Biochemist: A lone phenylalanine sits among the many charged side chains of this helical site on glutamyl-tRNA amidotransferase from Candidatus Hakubella thermalkaliphila.

The target reads: MLLKERVIQDMQNSLKKGDKIRLSTMRLLLSEIKNLEKEKRISDLSDDDVLSVVRREIKRRDQALEEFRKTDRKDLVDKEERERQILEEYLPVQLSQEELEAMVRRVIQETGASSSREMGKVMGRMMQEVKGKADGKRVRQIVESLLS

The starting minibinder reads: SRRRRRDERYARLRRFLLRALRAAASDDDSEERRALVERLEAADEHHHHHHRARRLSRLIERYERNRERRARAYDRRQ

Modelled complex:
């Protein structure tokens, strides 16, 4: 089943169950998927494109949580945490720290990279290999650590 | 200082909320919403410390209403 189709199905199920927060979250996610489809001028995004939208929406909730936790607005925090949790359900199983570090070390060896000047070389190869199982920022942090 | 840390927290939250509203206005291609964001950006640049909490509460309300509107708009385009 395509990831977009799964999101649509989950939205329909949320409506039947009366799960209002999940329904609203799914509608927002599908709205952003539609926006990207319009930008690319295609009718159905690939699963990779849908995953990129999911990750962006999670990042937006993380950014909001960082700010809302500094306030006395527990209601805002609870809502963002629930929405983030719902969006997280669509991510593939993420690589562990150990798995990702091992992958980075192998890629550094295979590319022959020895300094941060070669960051782009390593990152290009890494993003091909993780296949959505690690966030690009997390990958970059590990690569920076191992090339220093 | 306590005031400096509070000013920094205010500025970060304000910037986050305005950025979210601006992104939504761009996605909708709405001149009205773009103009509103521009007014909000300009108004808060000439800050009055005793009014900051009220302005932030209103900005949070706009942020929440905009997300509800976008969710309902998807429904109407089905």
């Amino acid at each position: 089943m395509l990831l977009k189709e799964r999101v649509i199905q989950d939205m329909q199920n949320s409506l039947k169950k009366g799960d209002k927060i999940r329904l609203s979250t799914m509608r927002l996610l599908l709205s952003e998927i539609k926006n990207l489809e319009k930008e690319k001028r295609i009718s159905d995004l690939s699963d990779d494109d849908v995953l990129s939208v999911v990750r962006r929406e999670i990042k937006r909730r993380d950014q909001a949580l960082e700010e809302f936790r500094k306030t006395d607005r527990k209601d805002l925090v609870d809502k963002e945490e629930r929405e983030r949790q719902i969006l997280e359900e669509y991510l593939p199983v993420q690589l562990s720290q150990e798995e990702l570090e091992a992958m980075v070390r192998r890629v550094i060896q295979e590319t022959g990279a020895s300094s941060s000047r070669e960051m782009g070389k390593v990152m290009g190869r890494m993003m091909q290999e993780v296949k959505g199982k690690a966030d690009g920022k997390r990958v970059r942090q590990i690569v920076e650590s191992l090339l220093s | 200082s306590r005031r400096r840390r509070r000013d920094e927290r205010y500025a970060r939250l304000r910037r986050f909320l305005l950025r979210a509203l601006r992104a939504a206005a761009s996605d909708d291609d709405s001149e009205e919403r773009r103009a509103l964001v521009e007014r909000l950006e300009a108004a808060d640049e000439h800050h009055h410390h005793h009014h900051r909490a009220r302005r932030l509460s209103r900005l949070i309300e706009r942020y929440e209403r905009n997300r509800e509107r976008r969710a309902r708009a998807y429904d109407r385009r089905q």

Structural biologist: Every structure and outcome here is predicted by a model, and none is measured. Each mutant is compared with the template, the best design so far.

Biochemist: What does I to L at position 60 of the binder do?

Structural biologist: Predicted affinity is lower. I60, in the binder's third helix, rests against target L76. Leucine is equally hydrophobic, yet the mutant has no reliable placement, so isoleucine's shape may matter.

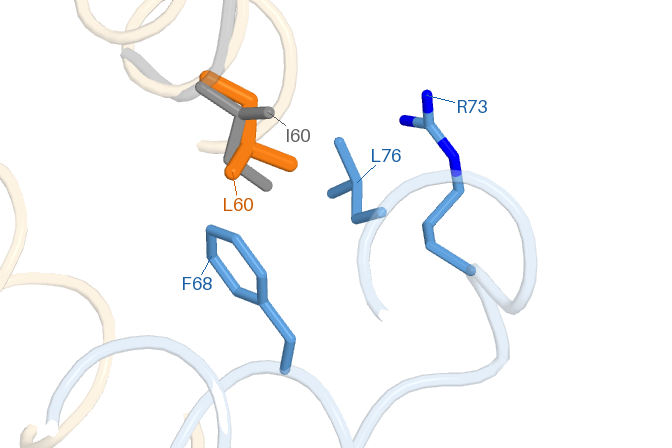
I to L at position 60 near target F68, R73 and L76, with the old side chain gray, the new one orange and target residues blue. Each close-up shows one of several predicted models, with close polar atoms joined by dashes; the text counts only contacts that most of the models share.

Biochemist: And R to L at position 9 with Y to W at position 74?

Structural biologist: That is a poorer predicted binder. R9, in the first helix, touches target K70, while Y74, in the third, lies against target M11, R27, L30 and S31. Tryptophan may fit badly there, but the binding mode is uncertain and either edit could be responsible.

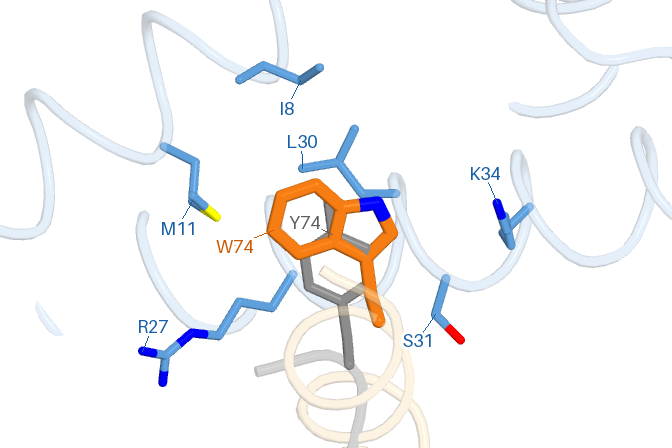
Y to W at position 74 near target M11, R27, L30 and S31.

Biochemist: R to S at position 12?

Structural biologist: The edit is expected to enhance affinity, and this mutant becomes the template. R12 forms a salt bridge with target E67 but brings positive charge close to target K70. Serine hydrogen-bonds to both, probably relieving that repulsion. Binder L13 also trades packing against E67 for a backbone hydrogen bond.

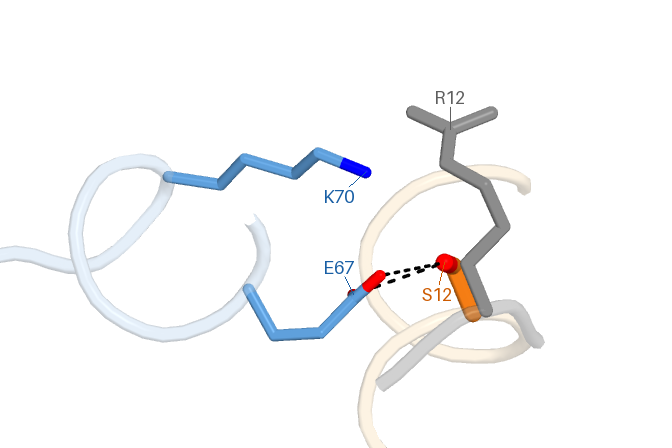
R to S at position 12 beside target E67 and K70.

Biochemist: Y to M at position 63, together with Y to L at position 74?

Structural biologist: Predicted affinity is far lower. Binder Y63 meets the target's phenylalanine, F68, and hydrogen-bonds to its E80; Y74 covers target M11, L30 and S31. Both rings and their hydroxyls go, and no dependable complex emerges, so their effects cannot be separated.

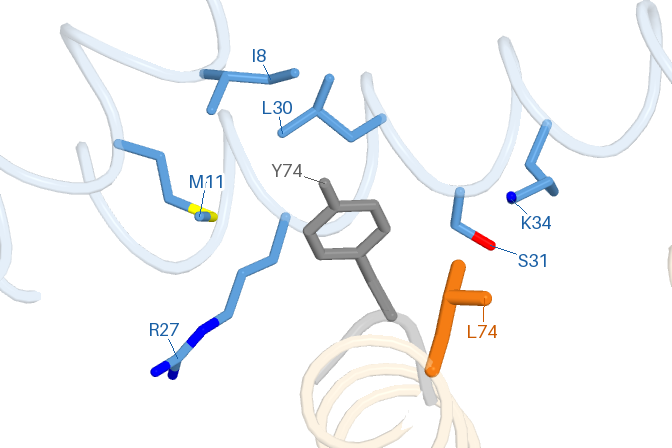
Y to L at position 74, laid onto the earlier pose, near target M11, L30 and S31.

Biochemist: What about D to E at position 27 with Y to L at position 74?

Structural biologist: This is a much poorer predicted binder. Binder D27 sits near the like-charged target E32, and glutamate keeps that charge. The model cannot place this mutant with confidence either. Leucine at 74, common to both mutants, is suspect, though it is never tested alone.

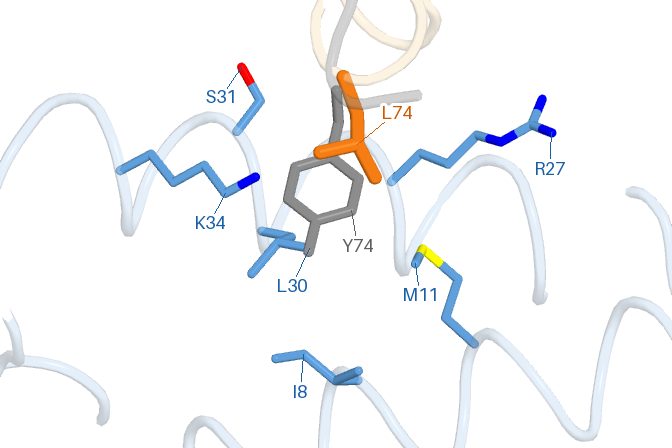
Y to L at position 74 near target M11, L30, S31 and K34.

Biochemist: S to N at position 12 and L to K at position 13?

Structural biologist: Together they are expected to reduce affinity sharply. S12 bonds to target E67 and K70, and L13 leans on target F68. Asparagine may be too long, or lysine's charge unwelcome beside the ring; the unresolved docking cannot tell us which.

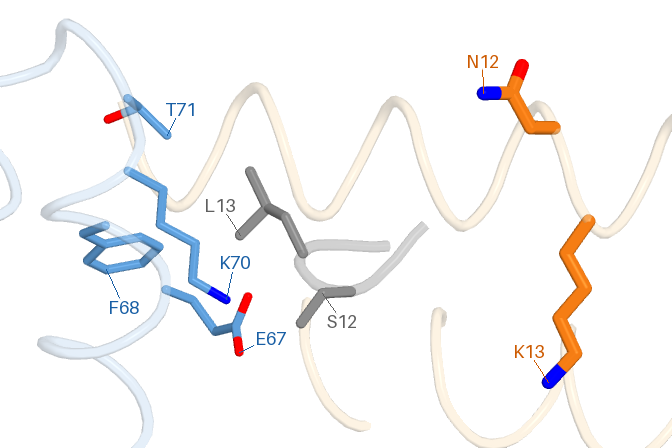
S to N at position 12 and L to K at position 13, laid onto the earlier pose, near target E67, F68 and K70.

Biochemist: L to Y at position 13 with D to N at position 75?

Structural biologist: Predicted affinity is much lower. Tyrosine adds bulk where L13 meets target F68, and asparagine removes the charge that pairs binder D75 with target R27. Either could explain why the model finds no convincing arrangement.

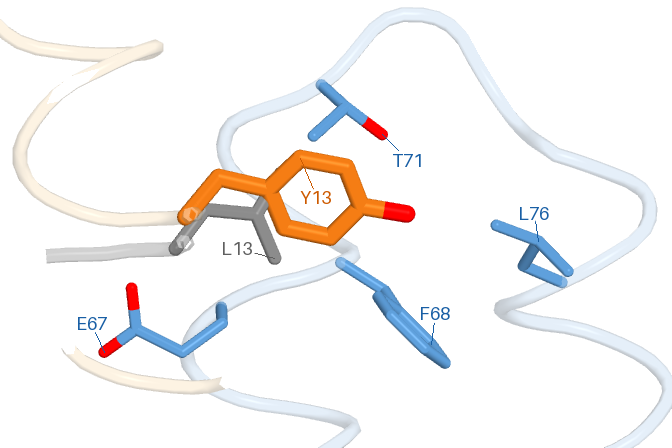
L to Y at position 13 near target E67, F68, T71 and L76.

Biochemist: F to Q at position 16?

Structural biologist: It makes a far poorer predicted binder. F16 spreads across target Q63, A64, E67 and F68. The mutant's position is uncertain, but polar glutamine presumably cannot replace that broad hydrophobic face.

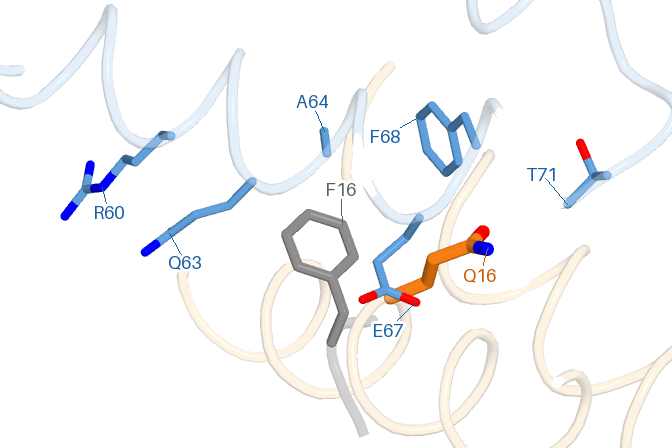
F to Q at position 16, laid onto the earlier pose, near target Q63, A64, E67 and F68.

Biochemist: And Y to M at position 63 by itself?

Structural biologist: That alone is expected to reduce affinity greatly. Methionine offers neither a ring for target F68 nor a hydroxyl for target E80, and no trustworthy complex results. Tyrosine probably suits this spot because it serves both neighbours.

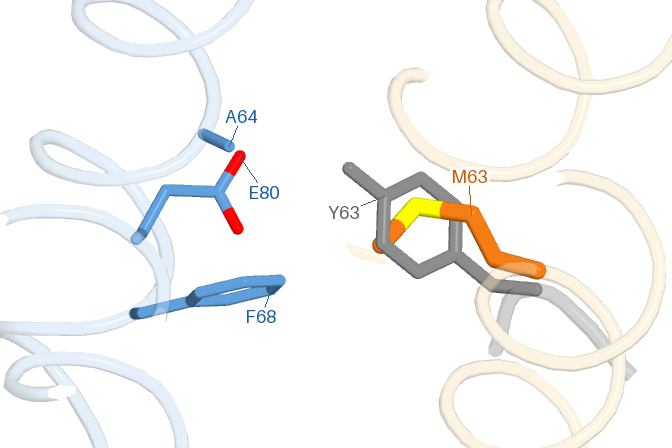
Y to M at position 63 near target A64, F68 and E80.

Biochemist: R to W at position 70 with D to E at position 75?

Structural biologist: The pair gives much lower predicted affinity. Binder R70 lies on target L28 and pairs with target E32, despite the target's positive R60 nearby. Tryptophan cannot make that salt bridge, whereas glutamate keeps the charge facing target R27. That points tentatively to tryptophan, though the mutant's contacts are unknown.

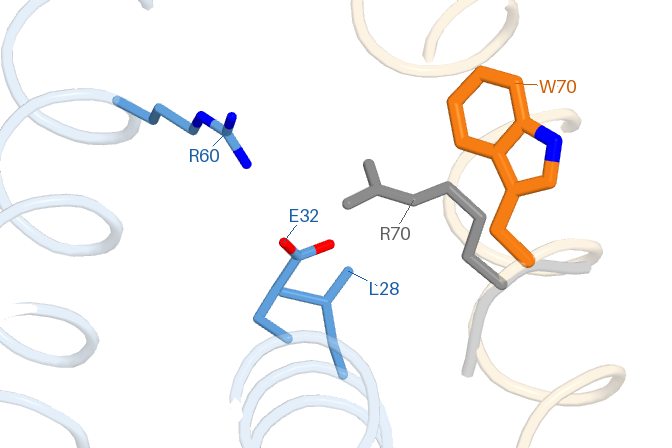
R to W at position 70 near target L28, E32 and R60.

Biochemist: R to K at position 67?

Structural biologist: This is a better predicted binder and the new template. Lysine keeps arginine's salt bridges with target E80 and E83, remains near target R61, and adds packing against target L28. Binder Y63 now also rests on E80, and binder R70 pairs with target E57, although binder E64 nears the like-charged E83. The slimmer side chain may let these helices settle together.

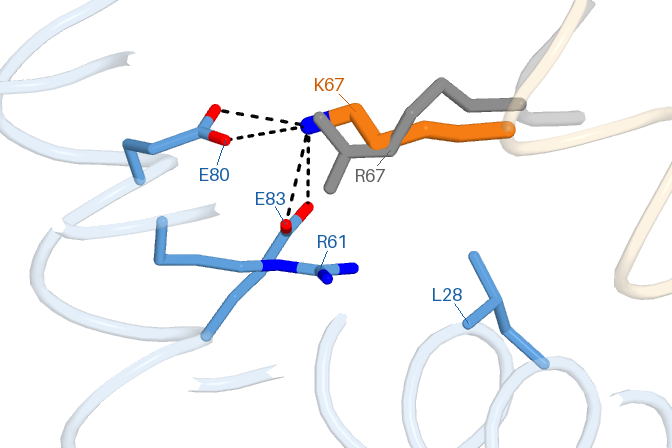
R to K at position 67 among target L28, R61, E80 and E83.

Biochemist: Y to N at position 74?

Structural biologist: Expect it to reduce affinity. The template's tyrosine contacts target L30, S31 and K34. Asparagine still touches K34 and hydrogen-bonds to target S31 and N35, but leaves L30, while binder R77 loses its bond to N35. The new polar contacts apparently do not compensate.

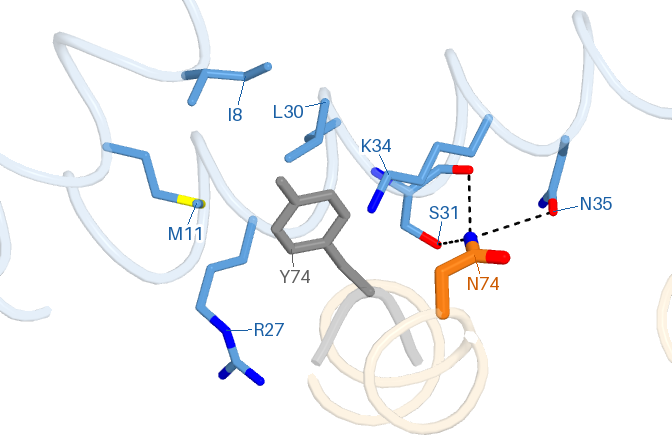
Y to N at position 74 near target L30, S31, K34 and N35.

Biochemist: R to I at position 9 with A to D at position 23?

Structural biologist: Predicted affinity is higher, so both enter the template. Isoleucine lies against target K70 as arginine does, without the positive charge, and binder S12 regains a hydrogen bond to K70 that had lapsed. A23 has no stable contact, while aspartate just grazes the oppositely charged target R60. Either edit could help.

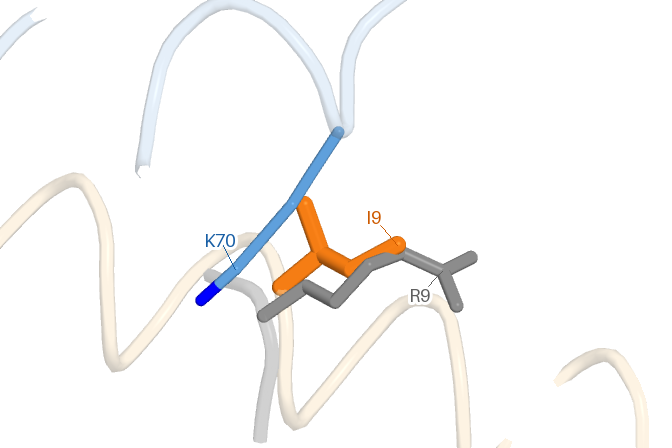
R to I at position 9 beside target K70.

Biochemist: D to T at position 27 and N to S at position 66?

Structural biologist: The result is a better predicted binder, and both edits are carried forward. D27 has no persistent contact in the template, and threonine only brushes target E32 and N35. Binder position 66 makes no lasting contact either way. Removing an acid near E32 might help, but the contacts explain little.

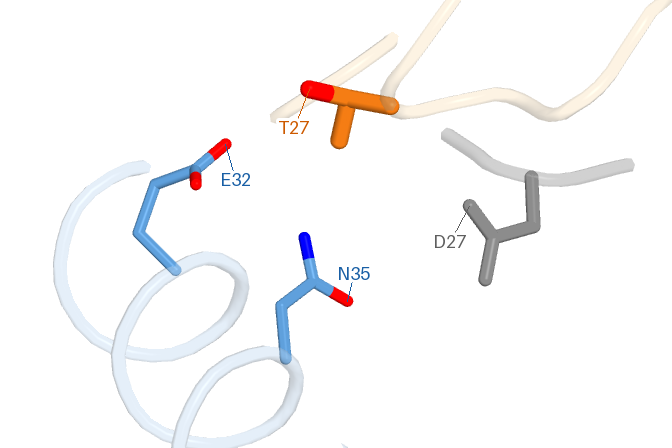
D to T at position 27, with the old binder laid onto the new pose, near target E32 and N35.

Biochemist: F to M at position 16 with H to R at position 46?

Structural biologist: These are expected to reduce affinity substantially. F16 covers target Q63, A64 and E67; methionine keeps the latter two and reaches target F68, but leaves Q63. Binder position 46, in a loop, has no consistent contact before or after. Losing the ring is the likelier cause, echoing the glutamine mutant, though the loop edit could contribute.

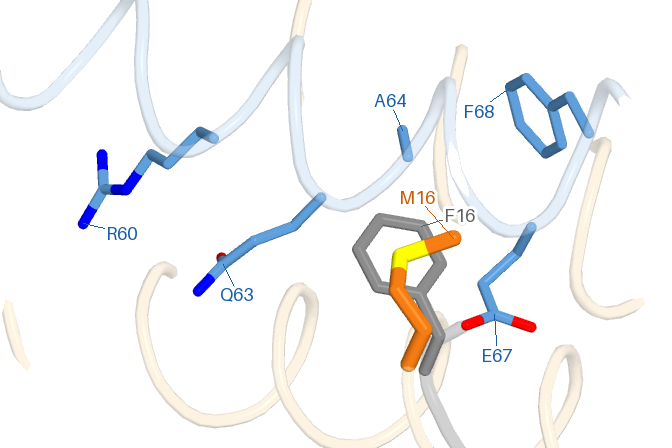
F to M at position 16 near target Q63, A64, E67 and F68.

Biochemist: R to M at position 77?

Structural biologist: Predicted affinity is essentially unchanged, so the template stays. Methionine keeps arginine's contact with target K34, giving up both a hydrogen bond to target N35 and repulsion from target K38. Binder D75 also loses its packing against target R27. Gains and losses may cancel.

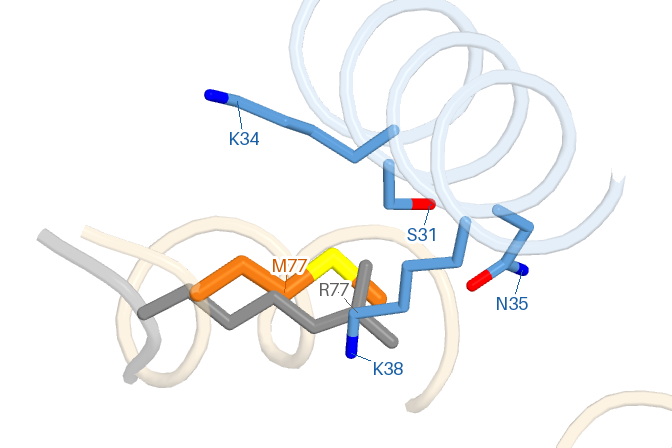
R to M at position 77 near target K34, N35 and K38.

Biochemist: And D to E at position 75 with R to M at position 77?

Structural biologist: It is about as good a predicted binder as the template, and is not adopted. Glutamate preserves the salt bridge to target R27 without aspartate's packing, and methionine again touches target K34. Either acid seems acceptable, which adds to the suspicion about tryptophan at binder position 70.

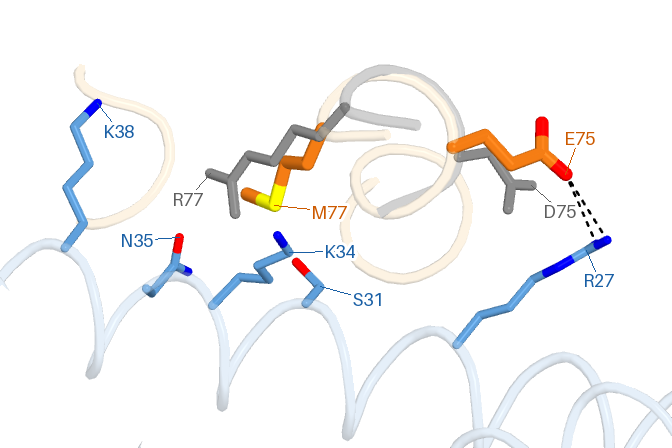
D to E at position 75 and R to M at position 77 near target R27, K34 and N35.

Biochemist: Which design comes out best?

Structural biologist: The template carrying I9, S12, D23, T27, S66 and K67. It is a far better predicted binder than the start, with a confidently modelled interface.

Its sequence is: SRRRRRDEIYASLRRFLLRALRDAASTDDSEERRALVERLEAADEHHHHHHRARRLSRLIERYERSKERRARAYDRRQ

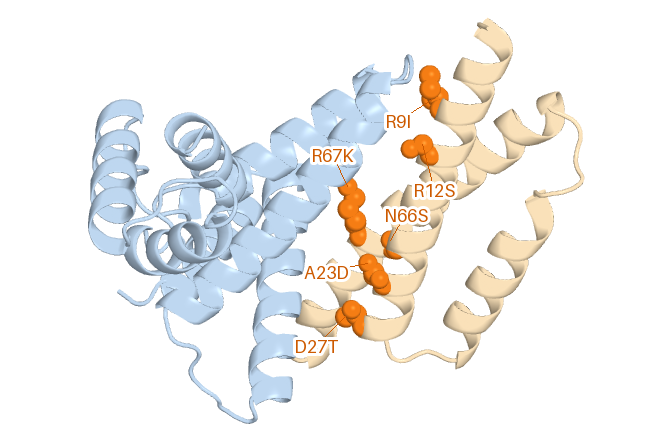
The final complex, with the target pale blue, the binder pale orange and side chains differing from the start as orange spheres.

Biochemist: So what does this target want from a binder?

Structural biologist: The predictions favor hydrophobic cover around target F68 and L76, supplied by binder L13, F16, I60 and Y63, whose hydroxyl also reaches target E80. Binder Y74 covers another patch, at target M11, L30 and S31.

Around these, they favor complementary charges: binder K67 for target E80 and E83, binder R70 for target E32 and E57, and an acid at binder position 75 for target R27. Beside target K70, they prefer uncharged residues, such as binder I9 and the small, polar S12. Binder position 77 accepts arginine or methionine. The edits to avoid are those replacing the binder's aromatic residues at 16, 63 and 74, and even swapping its I60 for leucine.